# Nanobody contacts on an ankyrin repeat protein

The site on this target, an ankyrin repeat protein from Pseudomonadota, posed a mixed chemical problem. Its helices and loops displayed nonpolar side chains among charged ones, most of them acidic. A binder had to cover the nonpolar surface without shutting those charges away from water and leaving them unpaired.

Target sequence: MRTDLCLALMTDTDPDWYELRNALYAGDYDRSAALVASRPELIHLMNGIGETVLHFLAVENDQAAVAWLHSRGADVNTKNSFKEPVVFEVAALGYKELFLWLVTAGADPFTEGSDGQGIVDHLLEYDKDEMVDWVRSQVNGL

Starting nanobody (VHH) sequence: QVQLVESGGGLVQPGRSLRLSCAASGYNLSHSKVAWYRQAPGKQRELVASIFGGGYTRYADSVKGRFTISRDNGKNTVYLQMNSLKPEDTAVYYCNVISENYWGQGTQVTVSS

Predicted starting complex, target first:
Amino acid sequence: MRTDLCLALMTDTDPDWYELRNALYAGDYDRSAALVASRPELIHLMNGIGETVLHFLAVENDQAAVAWLHSRGADVNTKNSFKEPVVFEVAALGYKELFLWLVTAGADPFTEGSDGQGIVDHLLEYDKDEMVDWVRSQVNGL
Amino acid sequence: QVQLVESGGGLVQPGRSLRLSCAASGYNLSHSKVAWYRQAPGKQRELVASIFGGGYTRYADSVKGRFTISRDNGKNTVYLQMNSLKPEDTAVYYCNVISENYWGQGTQVTVSS
């Protein structure tokens, strides 16, 4: 094993990213607030797939934690390392309530992802035809 | 104690296929986000593919259409099926449980004409 390089690869994600995620998993908002207060940039740090804690928890359909993070300034318009916005992933996963919440909170359903694809093209690529119909029914101009 | 063990690497000619496995012990993969990364000598590690849930998969542009990530929850194993291999795919491949930041030790894939 290449000691120095392997250790760097194995620890790329800041441990406090996981500490914040775990506090939110536990519903420990006092701990979560203390972490963000002591280290405000924490809500912008990304894991190895380019997700902030908000982005990661949105993919897990944790609306309460997402809303809490947003109230602390977390960005609902981040893109992962595949250039996919939060709202694209939430739509592709079928999380209708969280999708609507995100749009109300300022997530842009007209944003572009990988190769300039819009949300409809993204959904079609993954055979999510029912969700295409649904997002069009909720957002004028899609 | 959590362990991730990659296997299935080897030396193959261009155009051939390999299937990599990442078997987990001490951790249940069924609800976690798992990714494959690769690192060629002298290059930065790059993300190859990820899987979450029952089949929500993503691929880097360089492998899209050629590689398929999948999961067998009964075997607690994530796979990377690599078709139409090219010399550019030569690297050590690592699996990573993004959810908890667990890493395997890697498996070497060499594609040489």
């Amino acid at each position: 094993m290449r000691t120095d390089l392997c250790l760097a690869l194995m620890t790329d994600t800041d441990p406090d990213w996981y500490e914040l995620r775990n506090a939110l998993y536990a519903g420990d908002y006092d701990r979560s607030a203390a972490l963000v207060a002591s280290r405000p940039e924490l809500i912008h740090l990304m894991n190895g797939i380019g997700e902030t804690v908000l982005h990661f928890l949105a993919v897990e359909n944790d609306q309460a934690a997402v809303a809490w993070l947003h109230s602390r300034g977390a960005d609902v318009n981040t893109k992962n390392s595949f250039k996919e916005p939060v709202v694209f992933e939430v739509a592709a996963l079928g999380y209708k309530e969280l999708f609507l919440w995100l749009v109300t909170a300022g997530a842009d359903p007209f944003t572009e992802g990988s190769d300039g694809q819009g949300i409809v093209d993204h959904l079609l690529e993954y055979d999510k035809d029912e969700m295409v119909d649904w997002v069009r029914s909720q957002v004028n101009g899609l | 104690q959590v362990q991730l063990v990659e296997s299935g690497g080897g030396l193959v000619q261009p155009g051939r296929s390999l299937r990599l496995s990442c078997a987990a012990s001490g951790y249940n993969l069924s609800h976690s986000k798992v990714a494959w990364y690769r690192q060629a000598p002298g290059k930065q590690r790059e993300l190859v593919a990820s899987i979450f849930g029952g089949g929500y998969t993503r691929y880097a542009d360089s492998v899209k259409g050629r590689f398929t990530i999948s999961r067998d929850n009964g075997k607690n194993t994530v796979y990377l099926q690599m078709n139409s291999l090219k010399p550019e795919d030569t690297a050590v491949y690592y699996c990573n449980v993004i959810s908890e930041n667990y890493w395997g030790q890697g498996t070497q894939v060499t594609v040489s004409s």

All structures and outcomes described here were computed predictions about the binding interface, and none was measured. Residues are numbered sequentially along each chain, not by an antibody scheme. Each trial made one or more swaps in the reference, meaning the best design up to that point.

## The CDR3 loop

The first trial combined Ile98 to Phe with Ser99 to Ala in the binder's CDR3. Ile98 had rested against target Gly48 and Ile49, with its backbone hydrogen-bonded to target Tyr18, while the backbone of Ser99 bonded to target Arg21. Predicted binding fell far below that of the reference, and both swaps were dropped. The variant could not be placed reliably on the target. The bulkier ring may have crowded the loop, but the effects of the two swaps could not be separated.

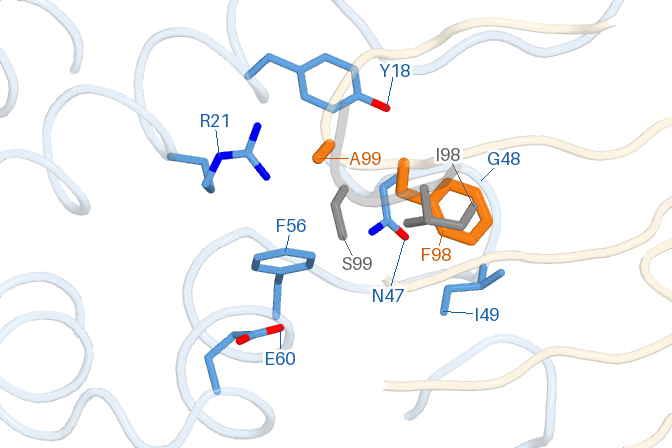
Ile98 to Phe and Ser99 to Ala near target Tyr18, Arg21, Gly48 and Ile49, with old side chains in gray, new ones in orange and target residues in blue. These views use one predicted model apiece and draw its polar contacts as dashes; only those that persist from model to model count as bonds in the text.

The second trial changed Ile98 to Lys, again replacing the side chain that lay against target Gly48 and Ile49. This swap was predicted to impair binding severely, and it was discarded. No dependable bound structure emerged. A likely reason was that lysine brought a long, flexible, charged side chain to a spot suited to a compact nonpolar one.

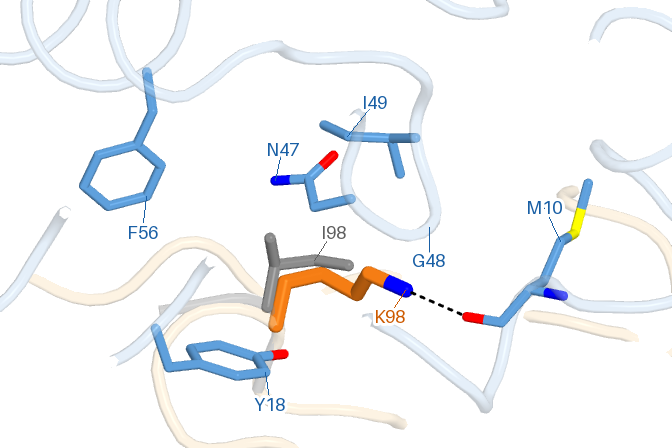
Ile98 to Lys beside target Tyr18, Asn47, Gly48 and Ile49.

Next came Ser99 to Ile, at the residue whose backbone bonded to target Arg21. Grafting this swap onto the reference greatly loosened its predicted grip, so serine stayed. The binder's position became uncertain. Although a backbone bond needs no particular side chain, a bulky, branched one may have disturbed the loop shape that presented it.

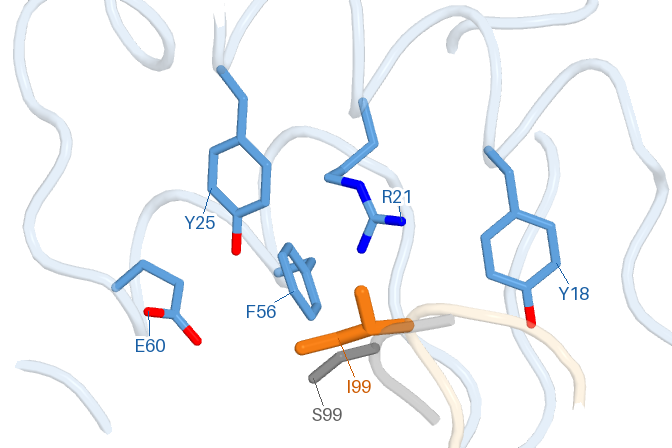
Ser99 to Ile with target Tyr18, Arg21, Phe56 and Glu60.

## The CDR2 and CDR3 sides of the interface

The fourth trial paired Tyr56 to Asn with Tyr59 to Leu in CDR2. Tyr56 had hydrogen-bonded to target Glu89 and lain across Glu89, Ala92 and Leu93, whereas Tyr59 only grazed target Phe82. With these swaps, the binder's modelled hold weakened sharply, and neither was kept. There was no trustworthy complex to inspect. Loss of the ring covering the target helix was a plausible cause, though a contribution from position 59 could not be excluded.

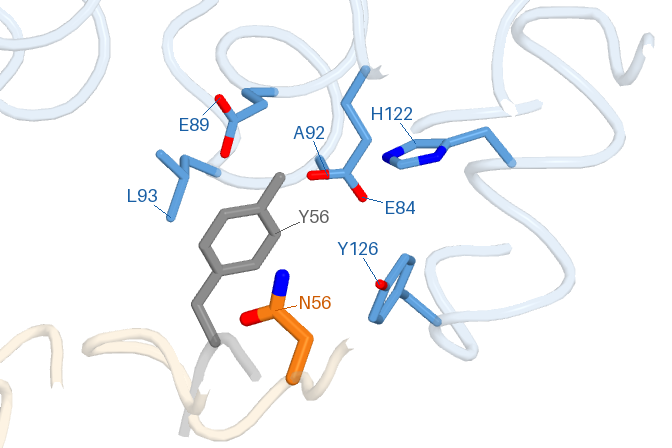
Tyr56 to Asn near target Glu89, Ala92, Leu93 and Tyr126.

The fifth trial made Ser99 to Asp together with Asn101 to Trp. Ser99 had supplied its backbone bond to target Arg21, and Asn101 had leaned on target Tyr18. The pair was predicted to make the binder far inferior to the reference and was set aside. No clear binding arrangement was found. Either the added charge or the much larger ring could have been responsible, and this trial alone did not distinguish them.

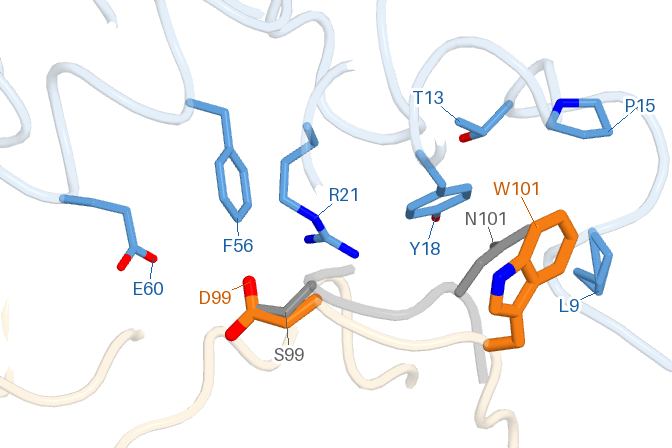
Ser99 to Asp and Asn101 to Trp with target Pro15, Tyr18, Arg21 and Phe56.

The sixth trial changed Ile98 to Leu, putting an isomer in place of the side chain touching target Gly48 and Ile49. Computed binding dropped steeply relative to the reference, and isoleucine was retained. The new contacts could not be established. Leucine matches isoleucine in size and nonpolar character but branches one carbon farther from the backbone, which suggested that branching at the beta carbon mattered here.

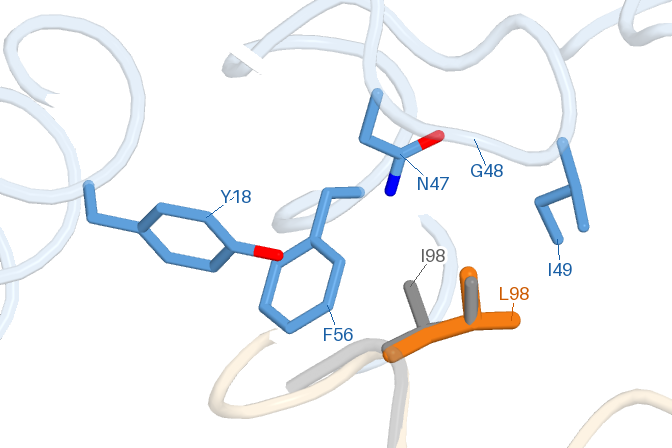
Ile98 to Leu beside target Tyr18, Asn47, Gly48 and Ile49.

Ser99 to Gly then removed the side chain from the residue bonded to target Arg21. This did great harm to predicted binding, and the reference stood. The prediction did not settle on a credible complex. Glycine allows many more backbone conformations, so the loop may have been less inclined to hold its bound shape.

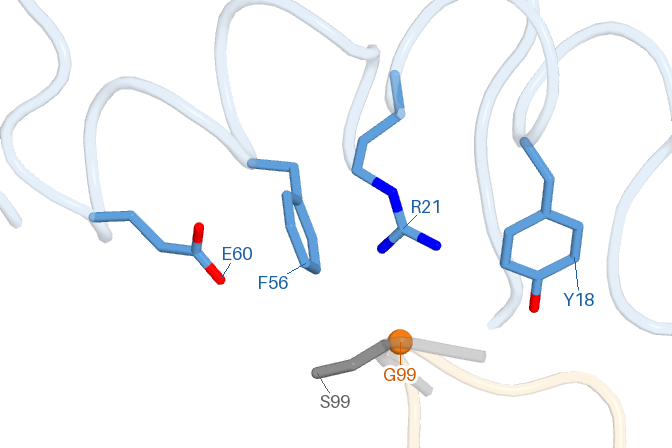
Ser99 to Gly with target Tyr18, Arg21, Phe56 and Glu60.

The eighth trial made Ser50 to Lys in CDR2, where the small serine had sat against target Phe82. Introducing lysine was predicted to loosen the grip drastically, and the starting design remained the reference. With no reliable placement of the binder, the cause could only be inferred: there may have been too little room for a long side chain, even a positive one on an acidic target.

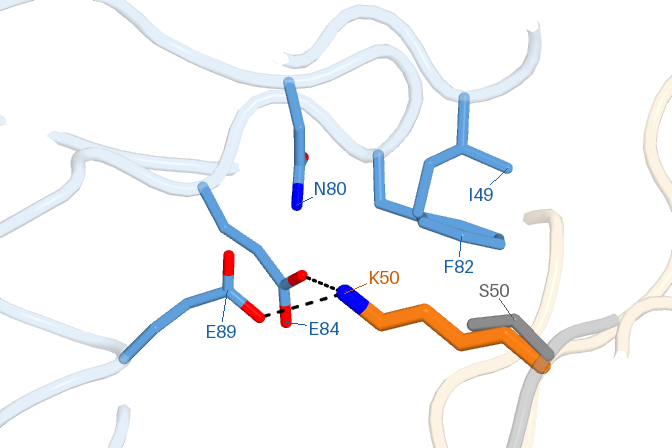
Ser50 to Lys near target Ile49, Phe82, Glu84 and Glu89.

The ninth trial made Ser99 to Asp alone, at the backbone contact with target Arg21. With this swap the predicted hold tightened, and the variant became the reference. Asp99 kept the backbone bond and gained contact with target Phe56, while binder Lys33 lost its packing against target Glu51 but kept their salt bridge. The added contact from a short polar side chain may have outweighed the unfavorable approach to target Glu60, which is also negative. This result pointed to Asn101 to Trp as the damaging swap in the fifth trial.

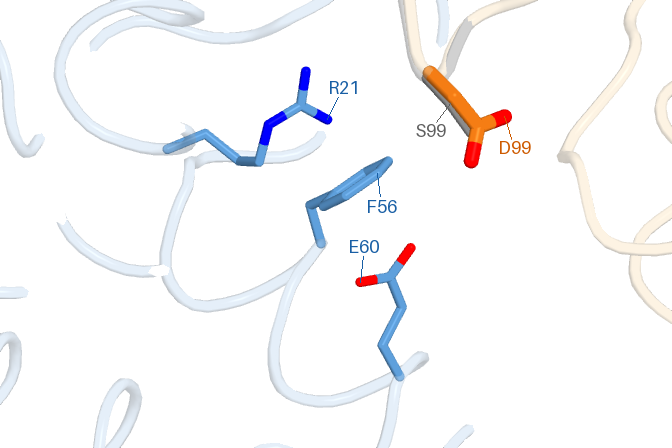
Ser99 to Asp with target Arg21, Phe56 and Glu60.

On the design carrying Asp99, Ser50 to Trp replaced the serine next to target Phe82. The swap was expected to leave binding inferior to that of the reference, and it was not kept. Trp50 touched target Ile49 as well as Phe82, and binder Lys33 gained contact with target Val59. These additions did not explain the decline, although the lysine and tryptophan results together suggested that the position suited a small residue.

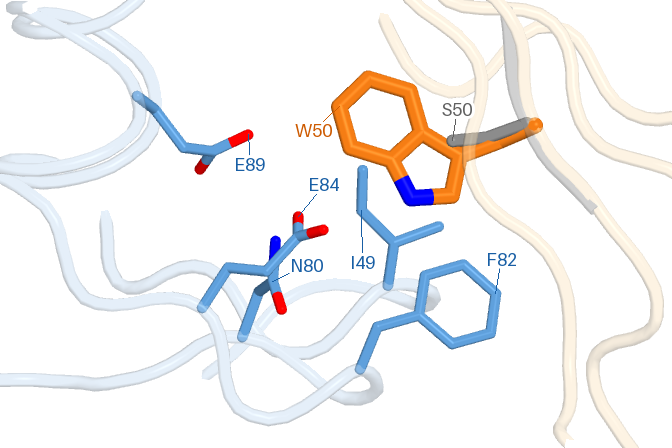
Ser50 to Trp near target Ile49, Asn80 and Phe82.

## CDR1 and the surrounding contacts

The eleventh trial changed Lys33 to Arg in CDR1. The lysine had touched target Ile49 and formed a salt bridge with target Glu51. In the model, binding rose above that of the reference, and Arg33 was carried forward. It bridged to target Glu60 as well as Glu51, hydrogen-bonded to the backbone of target Phe56, and lay against target Glu51, Phe56 and Val59. Arginine's broad guanidinium group donates hydrogen bonds over a wider span than lysine's amine, which probably let it engage these partners together.

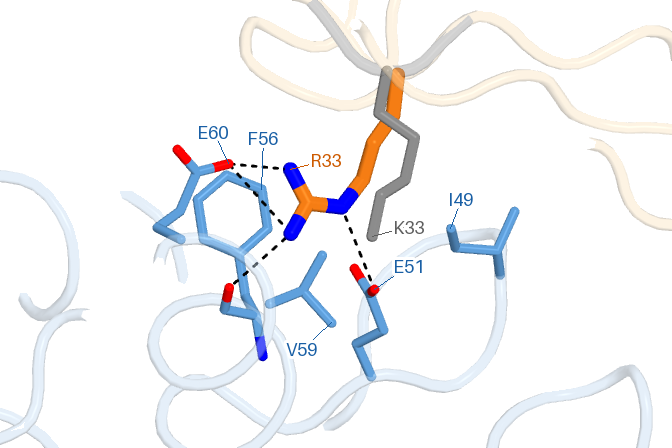
Lys33 to Arg among target Ile49, Glu51, Phe56, Val59 and Glu60.

Phe52 to Ile followed, replacing a CDR2 ring that had rested on target Val59 and Leu93. The swap was predicted to improve binding, and it joined the reference. Ile52 only brushed target Val59 and Glu89, and binder Arg45 lost a hydrogen bond to the backbone of target Met10. The contacts therefore did not account for the gain. The smaller side chain may have let neighboring residues settle more comfortably.

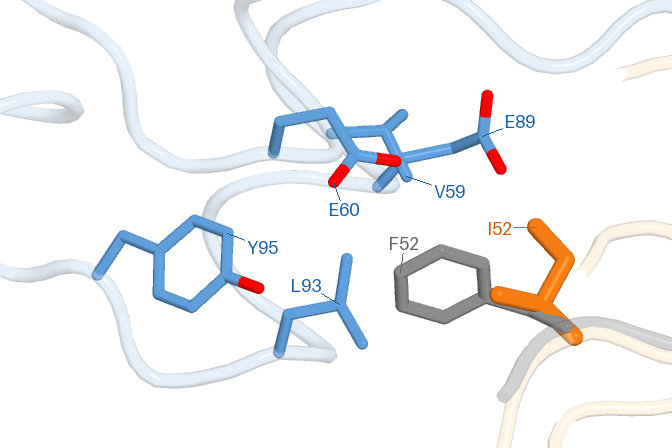
Phe52 to Ile near target Val59, Glu60, Glu89 and Leu93.

The thirteenth trial combined Tyr56 to Phe with Ile98 to Val. In the current reference, Tyr56 touched target Glu89, Ala92 and Tyr126 without its earlier hydrogen bond. Ile98 touched target Asn47, Gly48 and Ile49 and still bonded through its backbone to target Tyr18. Adding the pair strengthened the predicted grip, and both swaps were kept.

The binder's new Phe56 lay against target Ala92, Leu93, Tyr126 and Lys128, while Val98 preserved the backbone bond and the contacts with target Asn47 and Ile49. Elsewhere, binder Arg33 reached target Ile49, and binder Arg45 formed a salt bridge with target Asp12. Shedding the hydroxyl may have suited the largely nonpolar patch, and valine retained beta branching, but neither swap could be credited separately.

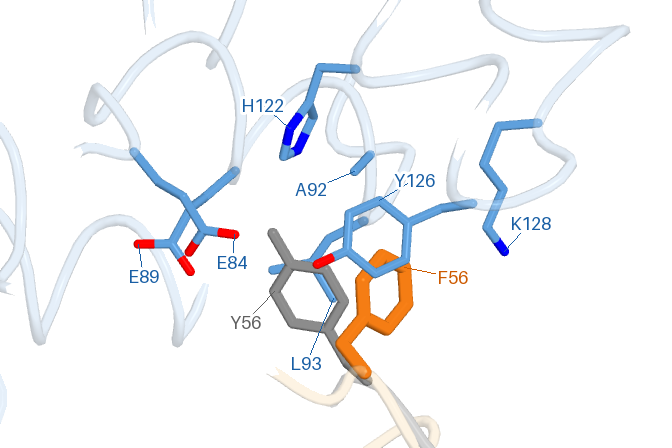
Tyr56 to Phe with target Glu89, Ala92, Leu93, Tyr126 and Lys128.

The fourteenth trial made Tyr59 to Arg, at a residue in marginal contact with target Phe82. The modelled hold was essentially unchanged, so tyrosine stayed. Arg59 was equally peripheral. Binder Ile52 gained contact with target Ile49 and Phe82, and binder Arg58 gained a hydrogen bond to target Tyr126 but lost a salt bridge to target Glu89. Binder Thr57 also lost its backbone bond to Tyr126, and binder Arg33 its contact with target Val59. These shifts may have roughly cancelled.

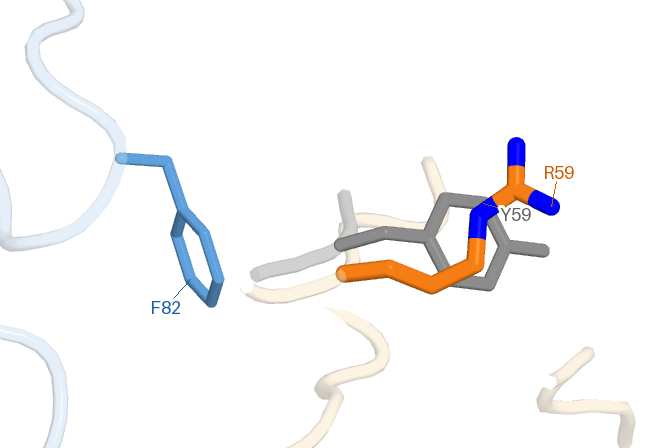
Tyr59 to Arg beside target Phe82.

The fifteenth trial paired Arg33 to Val with Asp99 to Ala. Arg33 had bridged target Glu51 and Glu60 and contacted target Ile49, Phe56 and Val59. Asp99 had touched target Phe56 and bonded through its backbone to target Arg21. In predicted binding, the variant was far inferior to the reference, and it was rejected. It had no well-defined position on the target. Valine could not replace arginine's salt bridges, which was a likely cause, but the alanine may also have contributed.

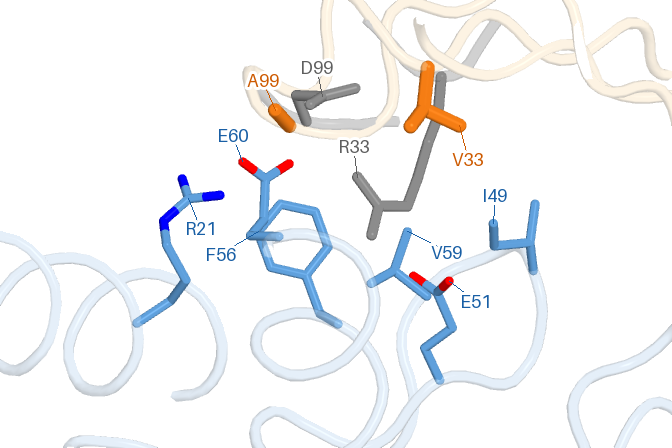
Arg33 to Val and Asp99 to Ala with target Arg21, Glu51, Phe56 and Glu60.

## The whole interface

The best design came from the thirteenth trial and carried Lys33 to Arg, Phe52 to Ile, Tyr56 to Phe, Ile98 to Val and Ser99 to Asp. Its interface was modelled with confidence, and its predicted binding was far better than that of the starting nanobody.

Final sequence: QVQLVESGGGLVQPGRSLRLSCAASGYNLSHSRVAWYRQAPGKQRELVASIIGGGFTRYADSVKGRFTISRDNGKNTVYLQMNSLKPEDTAVYYCNVVDENYWGQGTQVTVSS

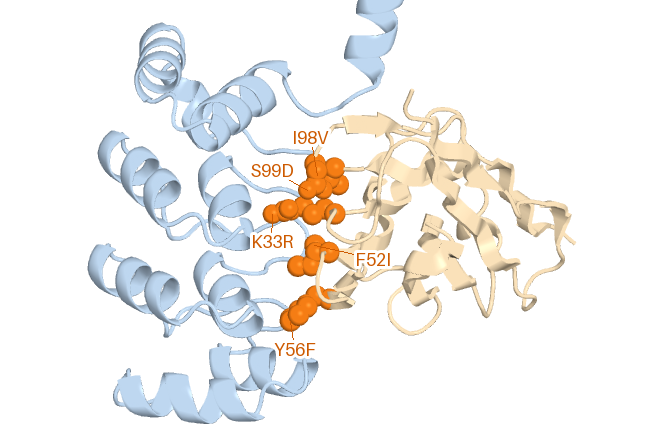
The final complex, with the target in pale blue, the binder in pale orange and the side chains that differ from the start as orange spheres.

The predictions favored arginine at binder position 33, pairing with target Glu51 and Glu60, and an aromatic ring at binder position 56, covering target Ala92, Leu93 and Tyr126. In CDR3 they favored a compact, beta-branched nonpolar residue at 98 and a short polar one at 99, with aspartate ahead of serine. Serine was preferred at 50 and isoleucine over phenylalanine at 52, while position 59 accepted tyrosine or arginine.

Positions that were never swapped also carried the modelled interface. Binder Arg45 paired with target Asp12, binder Arg58 with target Glu84 and Glu89, and binder Glu100 with target Arg21. The framework's Tyr37 and Leu47 covered target Gly48, Ile49 and Phe82.

The predictions disfavored lysine or tryptophan at binder position 50, lysine or leucine at 98, isoleucine or glycine at 99 and, at least alongside Asp99, tryptophan at 101. Removing the charge at 33 or the ring at 56 also appeared costly, although each was tested only with another swap. Overall, the models favored paired charges and closely fitted shapes over added bulk.